# A helical minibinder against UPF0235 protein ENV68_00460

The target was ENV68_00460, a UPF0235 family protein from Burkholderiales, or possibly one domain of it.

Target sequence: MSSSARYPAWLHSDGAATLLDVHVVPNARRTQLDGEHGDMLRVRLGAPAVDGKANAAMTDFLATCCAVPRRDVQIRSGLAARRKRVRIEAPADAVWLRLSVLLQQSG

Starting binder, 73 residues: SVESKIRKVKRMIRNRKNQQKELKRFMKENKDGKILRSYRRIYRVNKKEYKQYKKRLKRLLKERERERKRSSQ

Folding the sequences together gives this model.
């Protein structure tokens, strides 16, 4: 079996769910996936960096990206930080399939 | 340029079609109801996006045709 990693460093399987390591850039002109930055998925948000507004915008955006309902996206750590761990209630193969295509579209 | 936009949209269409093939394979290989429900939802969204990009391509091809007619006059 090939020893190469199946997923990028920021995407991990968690049983039937997926964990993402995300770096958030608030106050952007528009909300978008902004590629890979180091071992993080960088996400630009067109929302202000005030309390729950950035977190809500990220949750809504990632739910759309992964084609899951908003309730299936939970911030597991880093609620007040730009570096966040996010749980998606969808299998890692499906989440990667969705995100990899969207990252190709952005660049 | 309209040509650059056409190339990008064609790539998006191709990627969505390839993703559909992979999602069908995942659904055949997995019997867990929760996992299957996730794949089916993602498959439906992917098909909708494919149709939207096909419509976008049709508009871009018409735009390119109009530009070519103007430059040939």
């Amino acid at each position: 079996m090939s020893s190469s990693a199946r997923y990028p460093a920021w995407l991990h399987s968690d049983g039937a769910a997926t964990l993402l390591d995300v770096h958030v850039v608030p106050n952007a002109r528009r909300t978008q996936l902004d590629g890979e930055h180091g071992d993080m998925l960088r996400v630009r948000l067109g929302a202000p960096a005030v309390d729950g507004k950035a977190n809500a915008a990220m949750t809504d955006f990632l739910a759309t990206c992964c084609a899951v309902p908003r309730r299936d996206v939970q911030i597991r750590s880093g609620l007040a930080a730009r570096r966040k761990r996010v749980r998606i209630e969808a299998p890692a193969d499906a989440v990667w399939l969705r995100l990899s295509v969207l990252l190709q579209q952005s660049g | 340029s309209v040509e650059s936009k056409i190339r990008k949209v064609k790539r998006m269409i191709r990627n969505r079609k390839n993703q559909q093939k992979e999602l069908k394979r995942f659904m055949k290989e997995n019997k867990d109801g929760k996992i299957l429900r996730s794949y089916r939802r993602i498959y439906r969204v992917n098909k909708k996006e494919y149709k939207q990009y096909k419509k976008r391509l049709k508009r871009l091809l018409k735009e390119r045709e109009r530009e070519r007619k103007r430059s040939s006059q």

The site combined a helical stretch of the target, from Asp93 to Gln105, with loops bearing Ala16, Ala67, Pro69, Asp72 and Pro91. Binder helix 1 lay along that stretch, while helix 2 spanned it and the loops. None of these binders was made or assayed; all structures and effects on binding were computed. Each step mutated the parent, meaning the best binder up to that point.

## The nonpolar face of helix 2

The first step, p.Tyr39Phe, removed the hydroxyl from a ring resting on the target's Pro91 and Ala94. The modelled interaction was about as strong as before, and the parent stayed. Phenylalanine kept both contacts, suggesting that the ring sufficed at this stage.

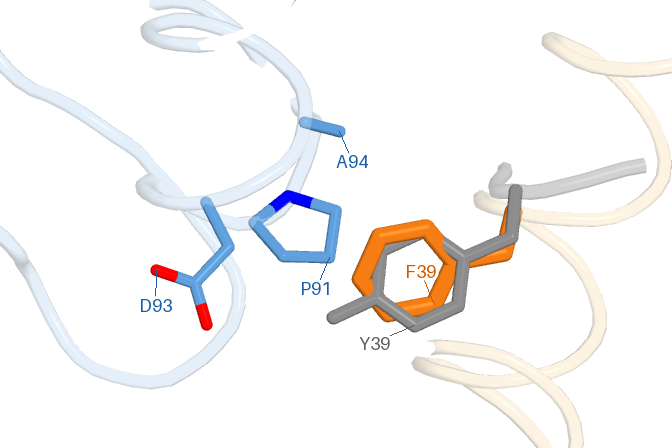
p.Tyr39Phe near target Pro91, Asp93 and Ala94, with the old side chain gray, the new one orange and target residues blue. Here and below, any dashes link polar atoms that lie close in one sampled model; the text goes by what most predictions agree on, which may be fewer bonds.

Next, p.Ile35Asn and p.Ile42Trp replaced isoleucines that touched target Ala16 and Pro91, and Ala67 and Arg98, respectively. The modelled interaction became far weaker, and the pair was dropped. No reliable binding arrangement emerged. Tryptophan may have been too bulky, or asparagine too short and polar; their effects could not be separated.

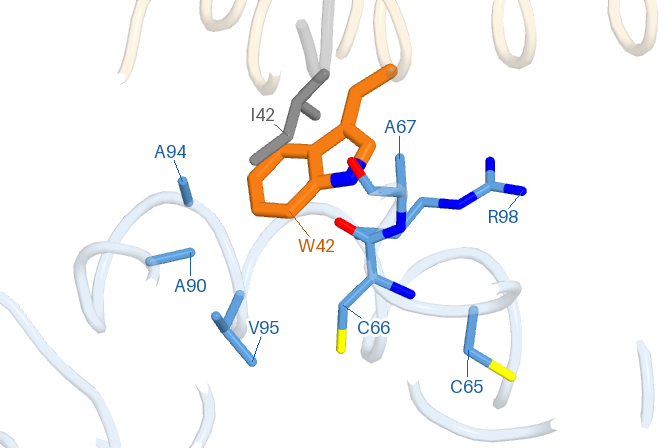
p.Ile42Trp among target Cys66, Ala67, Ala94 and Arg98.

The mutations p.Asn15Gly and p.Ile42Met followed. Asn15, in helix 1, had leaned on target Val101 and hydrogen-bonded to Gln104, while Ile42 met Ala67 and Arg98. Together they weakened the modelled interaction and were discarded. Glycine made no lasting contact, and methionine touched Ala67 and Ala94 but not Arg98. Either change could have been responsible, as could glycine's tendency to loosen helices.

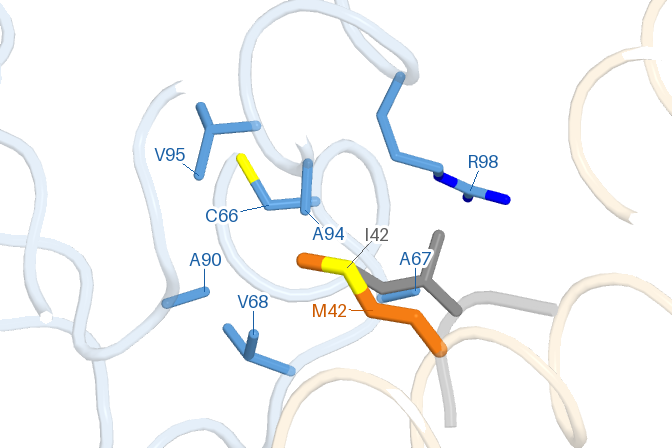
p.Ile42Met beside target Ala67, Ala94 and Arg98.

## Helix 1 along the target's helix

With p.Met12Ile, a branched side chain replaced the methionine lying against target Gln105. The modelled interaction hardly changed, so the parent remained. Isoleucine lay against the same glutamine, which apparently tolerated either nonpolar shape.

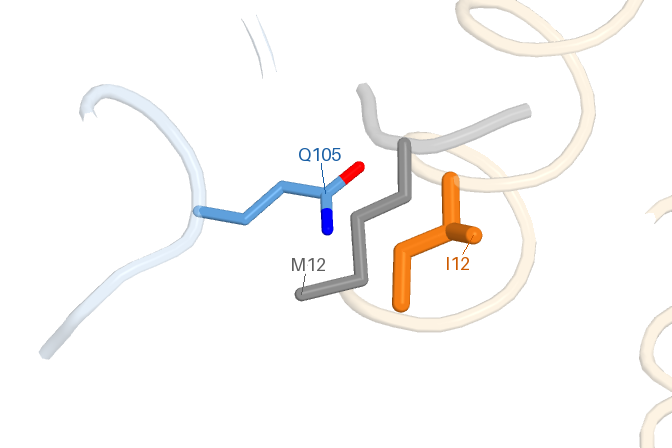
p.Met12Ile next to target Gln105.

The same methionine beside target Gln105 was then exchanged for an amide through p.Met12Gln. The modelled interaction got stronger, and this variant became the parent. Gln12 hydrogen-bonded to Gln105, and binder Lys34 came to rest on target Ala16. Two amides can pair as donor and acceptor, though the distant contact may also have contributed.

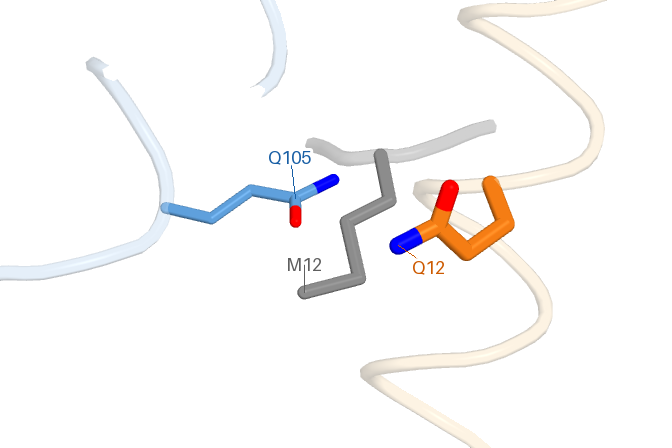
p.Met12Gln facing target Gln105.

The mutation p.Phe26Ile removed a ring that lay on target Asp93. A weaker modelled interaction resulted, and Phe26 was retained. Isoleucine only grazed target Leu97. Contacts shifted along helix 1, with Glu22 leaving Leu97 and Gln12 losing its hydrogen bond. The shorter side chain probably could not fill the ring's place.

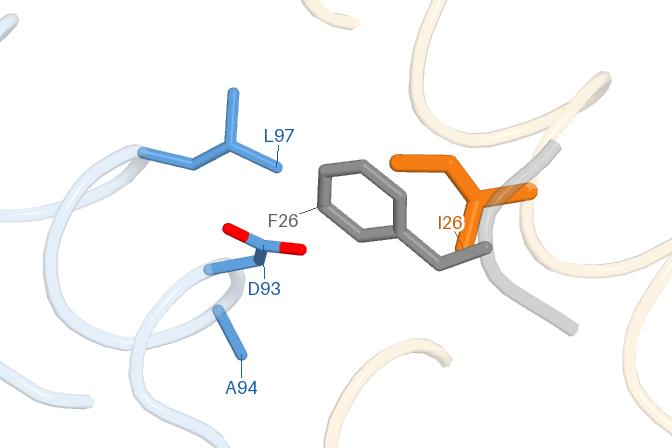
p.Phe26Ile near target Asp93, Ala94 and Leu97.

In p.Gln19Asp, an acid replaced a glutamine that touched target Leu97 and, in this parent, hydrogen-bonded to Arg98. The modelled interaction weakened greatly, and the mutation was set aside. Aspartate still touched Leu97 but lacked the bond, and binder Lys34 left Ala16. It was probably too short to reach the arginine, leaving a charge against a nonpolar surface.

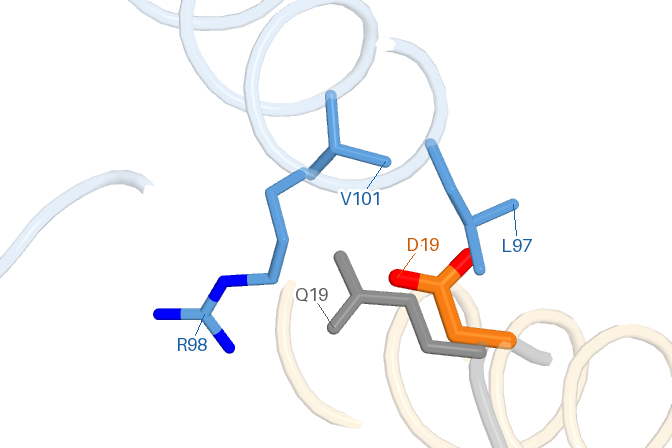
p.Gln19Asp beside target Leu97, Arg98 and Val101.

## Charged side chains around Arg98 and the loops

One step combined p.Leu23Lys with p.Arg41Lys. Leu23 had nestled against target Leu97; Arg41 had touched Pro69, formed a salt bridge with Asp72 and hydrogen-bonded to the Glu89 backbone. The modelled interaction was much weaker, and neither mutation was kept. The binder's placement became uncertain. Burying a charge at 23 could have been costly, as could losing arginine's multiple hydrogen-bond donors at 41.

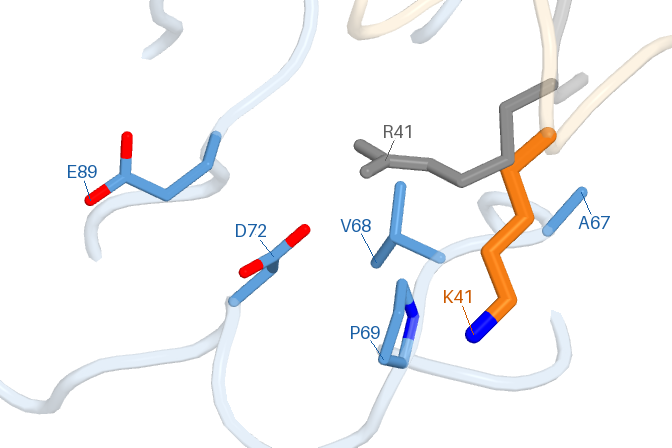
p.Arg41Lys, overlaid on the parent's pose, near target Pro69, Asp72 and Glu89.

The mutation p.Glu49Asp shortened the binder's salt-bridge partner for target Arg98. This made the modelled interaction far weaker, so glutamate stayed. The bridge survived, but binder Lys34 and Ser38 lost contact with target Ala16 and Pro91. Maintaining it with a shorter side chain may have pulled helix 2 out of position.

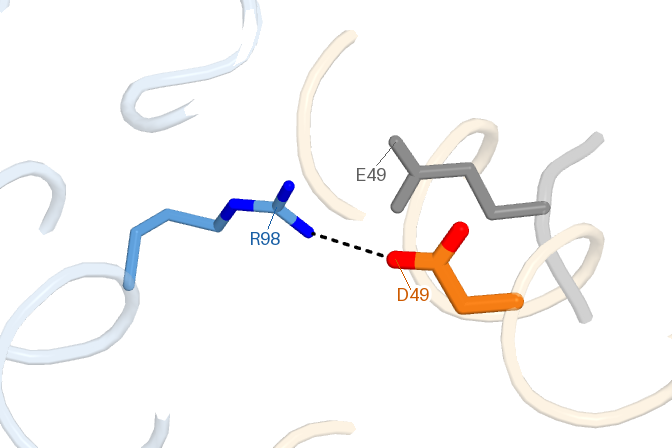
p.Glu49Asp opposite target Arg98.

Then p.Lys34Arg altered the lysine resting on target Ala16. The modelled interaction held roughly steady, leaving the parent in place. Arginine formed a salt bridge with target Glu89 but also approached Arg87, so attraction and repulsion may have cancelled.

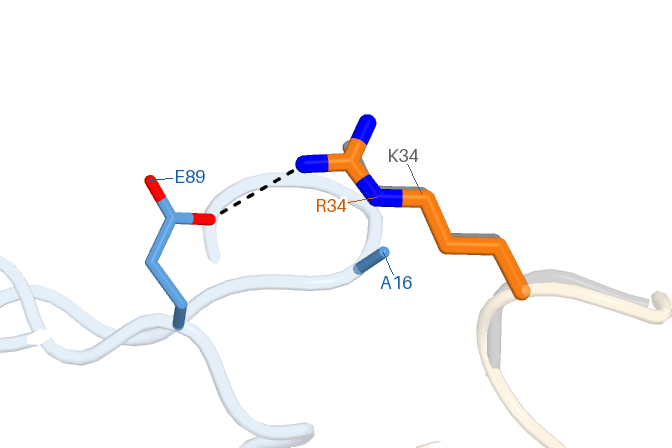
p.Lys34Arg near target Ala16 and Glu89.

In helix 1, p.Arg16Lys changed a positive residue lying close to the target's likewise positive Arg98. The modelled interaction strengthened, and the variant took over as parent. Lysine remained near Arg98, while binder Gln12 lost its hydrogen bond and Ile35 left target Pro91. These contacts did not explain the gain.

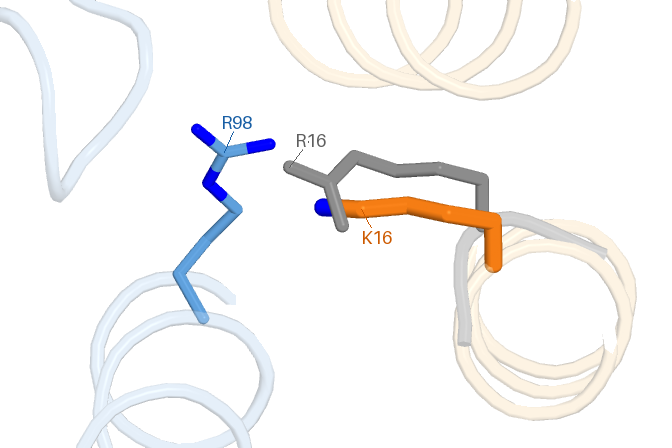
p.Arg16Lys beside target Arg98.

The pair p.Arg41Glu and p.Glu49Asp involved both an arginine that touched target Pro69 and bridged to Asp72, and the glutamate paired with Arg98. The modelled interaction grew far weaker, and both were rejected. No dependable pose was found. Glu41 would be expected to repel Asp72, but Asp49 had already been damaging alone.

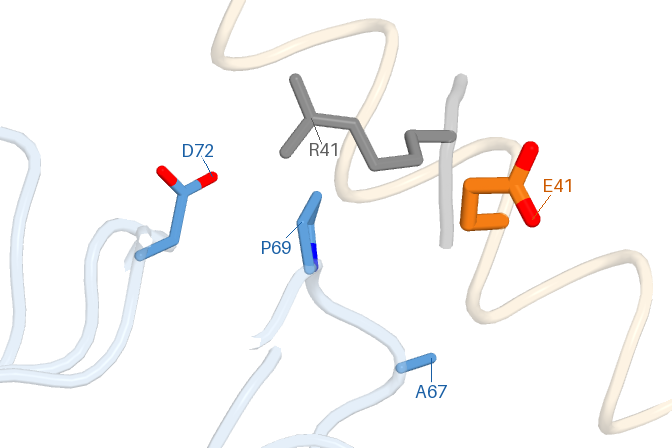
p.Arg41Glu near target Ala67, Pro69 and Asp72.

Next came p.Ile35Lys with p.Asn46Thr. Ile35 now touched target Ala16, and Asn46 only brushed Arg98. A stronger modelled interaction made this variant the parent. Lys35 reached both Ala16 and Pro91, Thr46 hydrogen-bonded to Arg98, and binder Tyr39 gained contact and a hydrogen bond with target Asp93. Lysine's long hydrocarbon stem and threonine's hydroxyl plausibly suited their partners, but neither was tried alone.

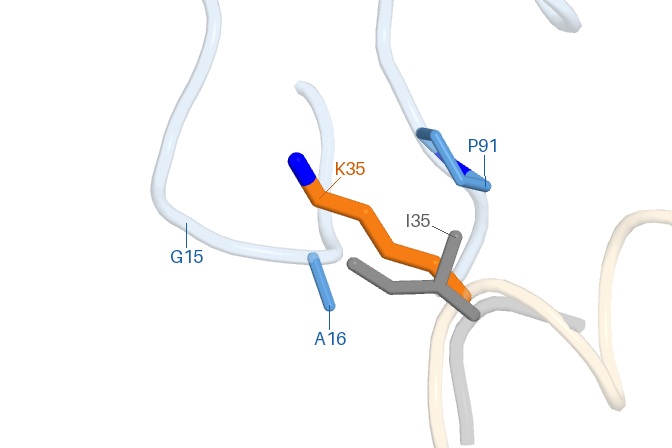
p.Ile35Lys beside target Gly15, Ala16 and Pro91.

## From Asp93 to Gln105, and the Asp72 loop

The mutation p.Phe26Tyr added a hydroxyl to the ring over target Asp93. The modelled interaction was essentially unchanged, and the parent stood. Tyrosine made the same contact; given the earlier isoleucine result, the ring seemed to be what mattered.

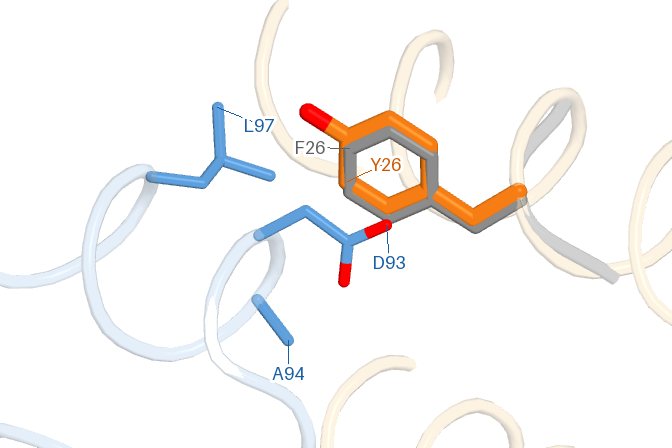
p.Phe26Tyr near target Asp93, Ala94 and Leu97.

The reversal p.Gln12Met replaced a glutamine that was again hydrogen-bonded to target Gln105. Little happened to the modelled interaction, and Gln12 stayed. Methionine simply lay against Gln105. Glutamine's earlier advantage thus appeared to depend on the rest of the binder.

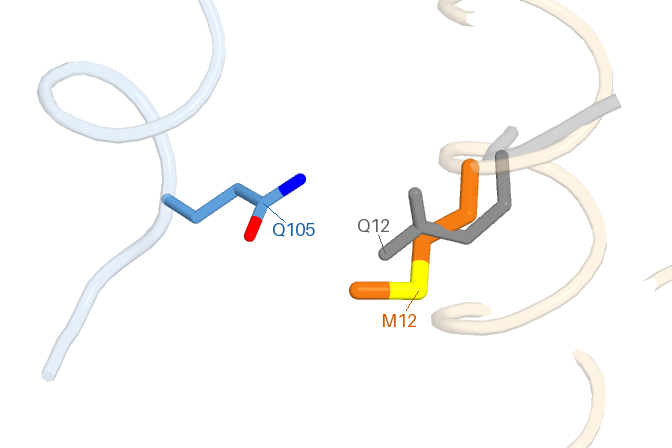
p.Gln12Met next to target Gln105.

Together, p.Arg41Tyr and p.Glu49Asn neutralized the partners of target Asp72 and Arg98, the first of which also touched Pro69. The modelled interaction weakened sharply, and the pair was abandoned. The complex had no well-defined arrangement. Neither new residue could form a salt bridge, a likely cause, though their shares were unresolved.

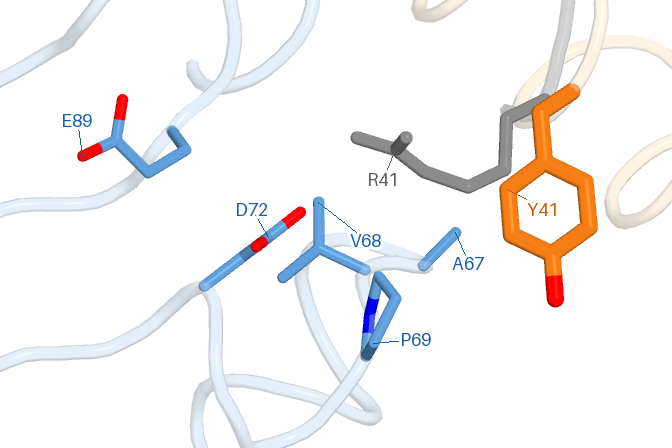
p.Arg41Tyr, overlaid on the parent's pose, near target Pro69, Asp72 and Glu89.

With p.Leu23Pro, proline replaced the helix 1 leucine against target Leu97. A far weaker modelled interaction ruled it out. Proline still touched Leu97 and binder Gln19 gained contact with Val101, but binder Phe26 left Asp93 and Tyr39 lost its hydrogen bond there. Lacking a backbone NH, proline probably distorted the helix.

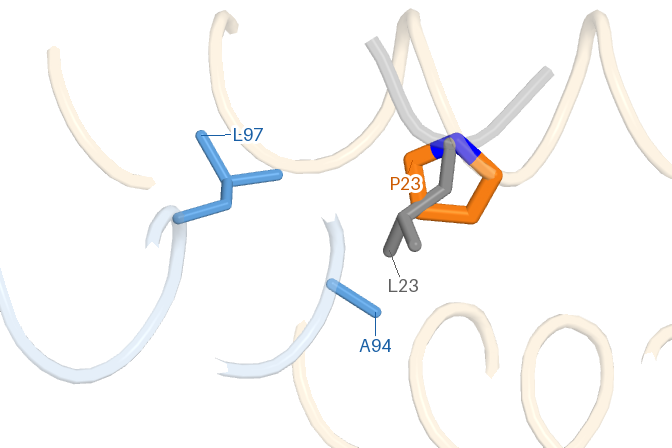
p.Leu23Pro beside target Ala94 and Leu97.

## The interface as a whole

The best design carried p.Met12Gln, p.Arg16Lys, p.Ile35Lys and p.Asn46Thr. Its modelled interaction was far stronger than the starting binder's, and its interface was confidently predicted.

Final sequence: SVESKIRKVKRQIRNKKNQQKELKRFMKENKDGKKLRSYRRIYRVTKKEYKQYKKRLKRLLKERERERKRSSQ

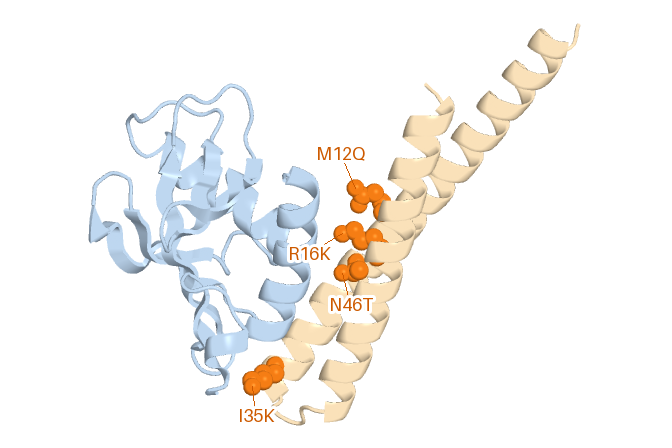
The final complex, with the target pale blue, the binder pale orange and side chains differing from the start as orange spheres.

On helix 1, the predictions favored glutamine at 19 and leucine at 23 against target Leu97, an aromatic ring at 26 over Asp93, and lysine over arginine at 16. Asn15 stayed against Val101, while position 12 accepted glutamine or methionine beside Gln105.

On helix 2, they favored full-length glutamate at 49 for target Arg98 and a ring at 39 over Pro91 and Ala94. With evidence only from paired mutations, they also favored Arg41 opposite Asp72, Ile42 against Ala67 and Arg98, and Lys35 by Ala16 and Pro91 together with Thr46 bonded to Arg98.

The predictions argued against aspartate at 19 or 49, isoleucine at 26 and proline at 23. Less certainly, they disfavored glycine at 15, charge at 23, bulk at 42 and any tested replacement of Arg41.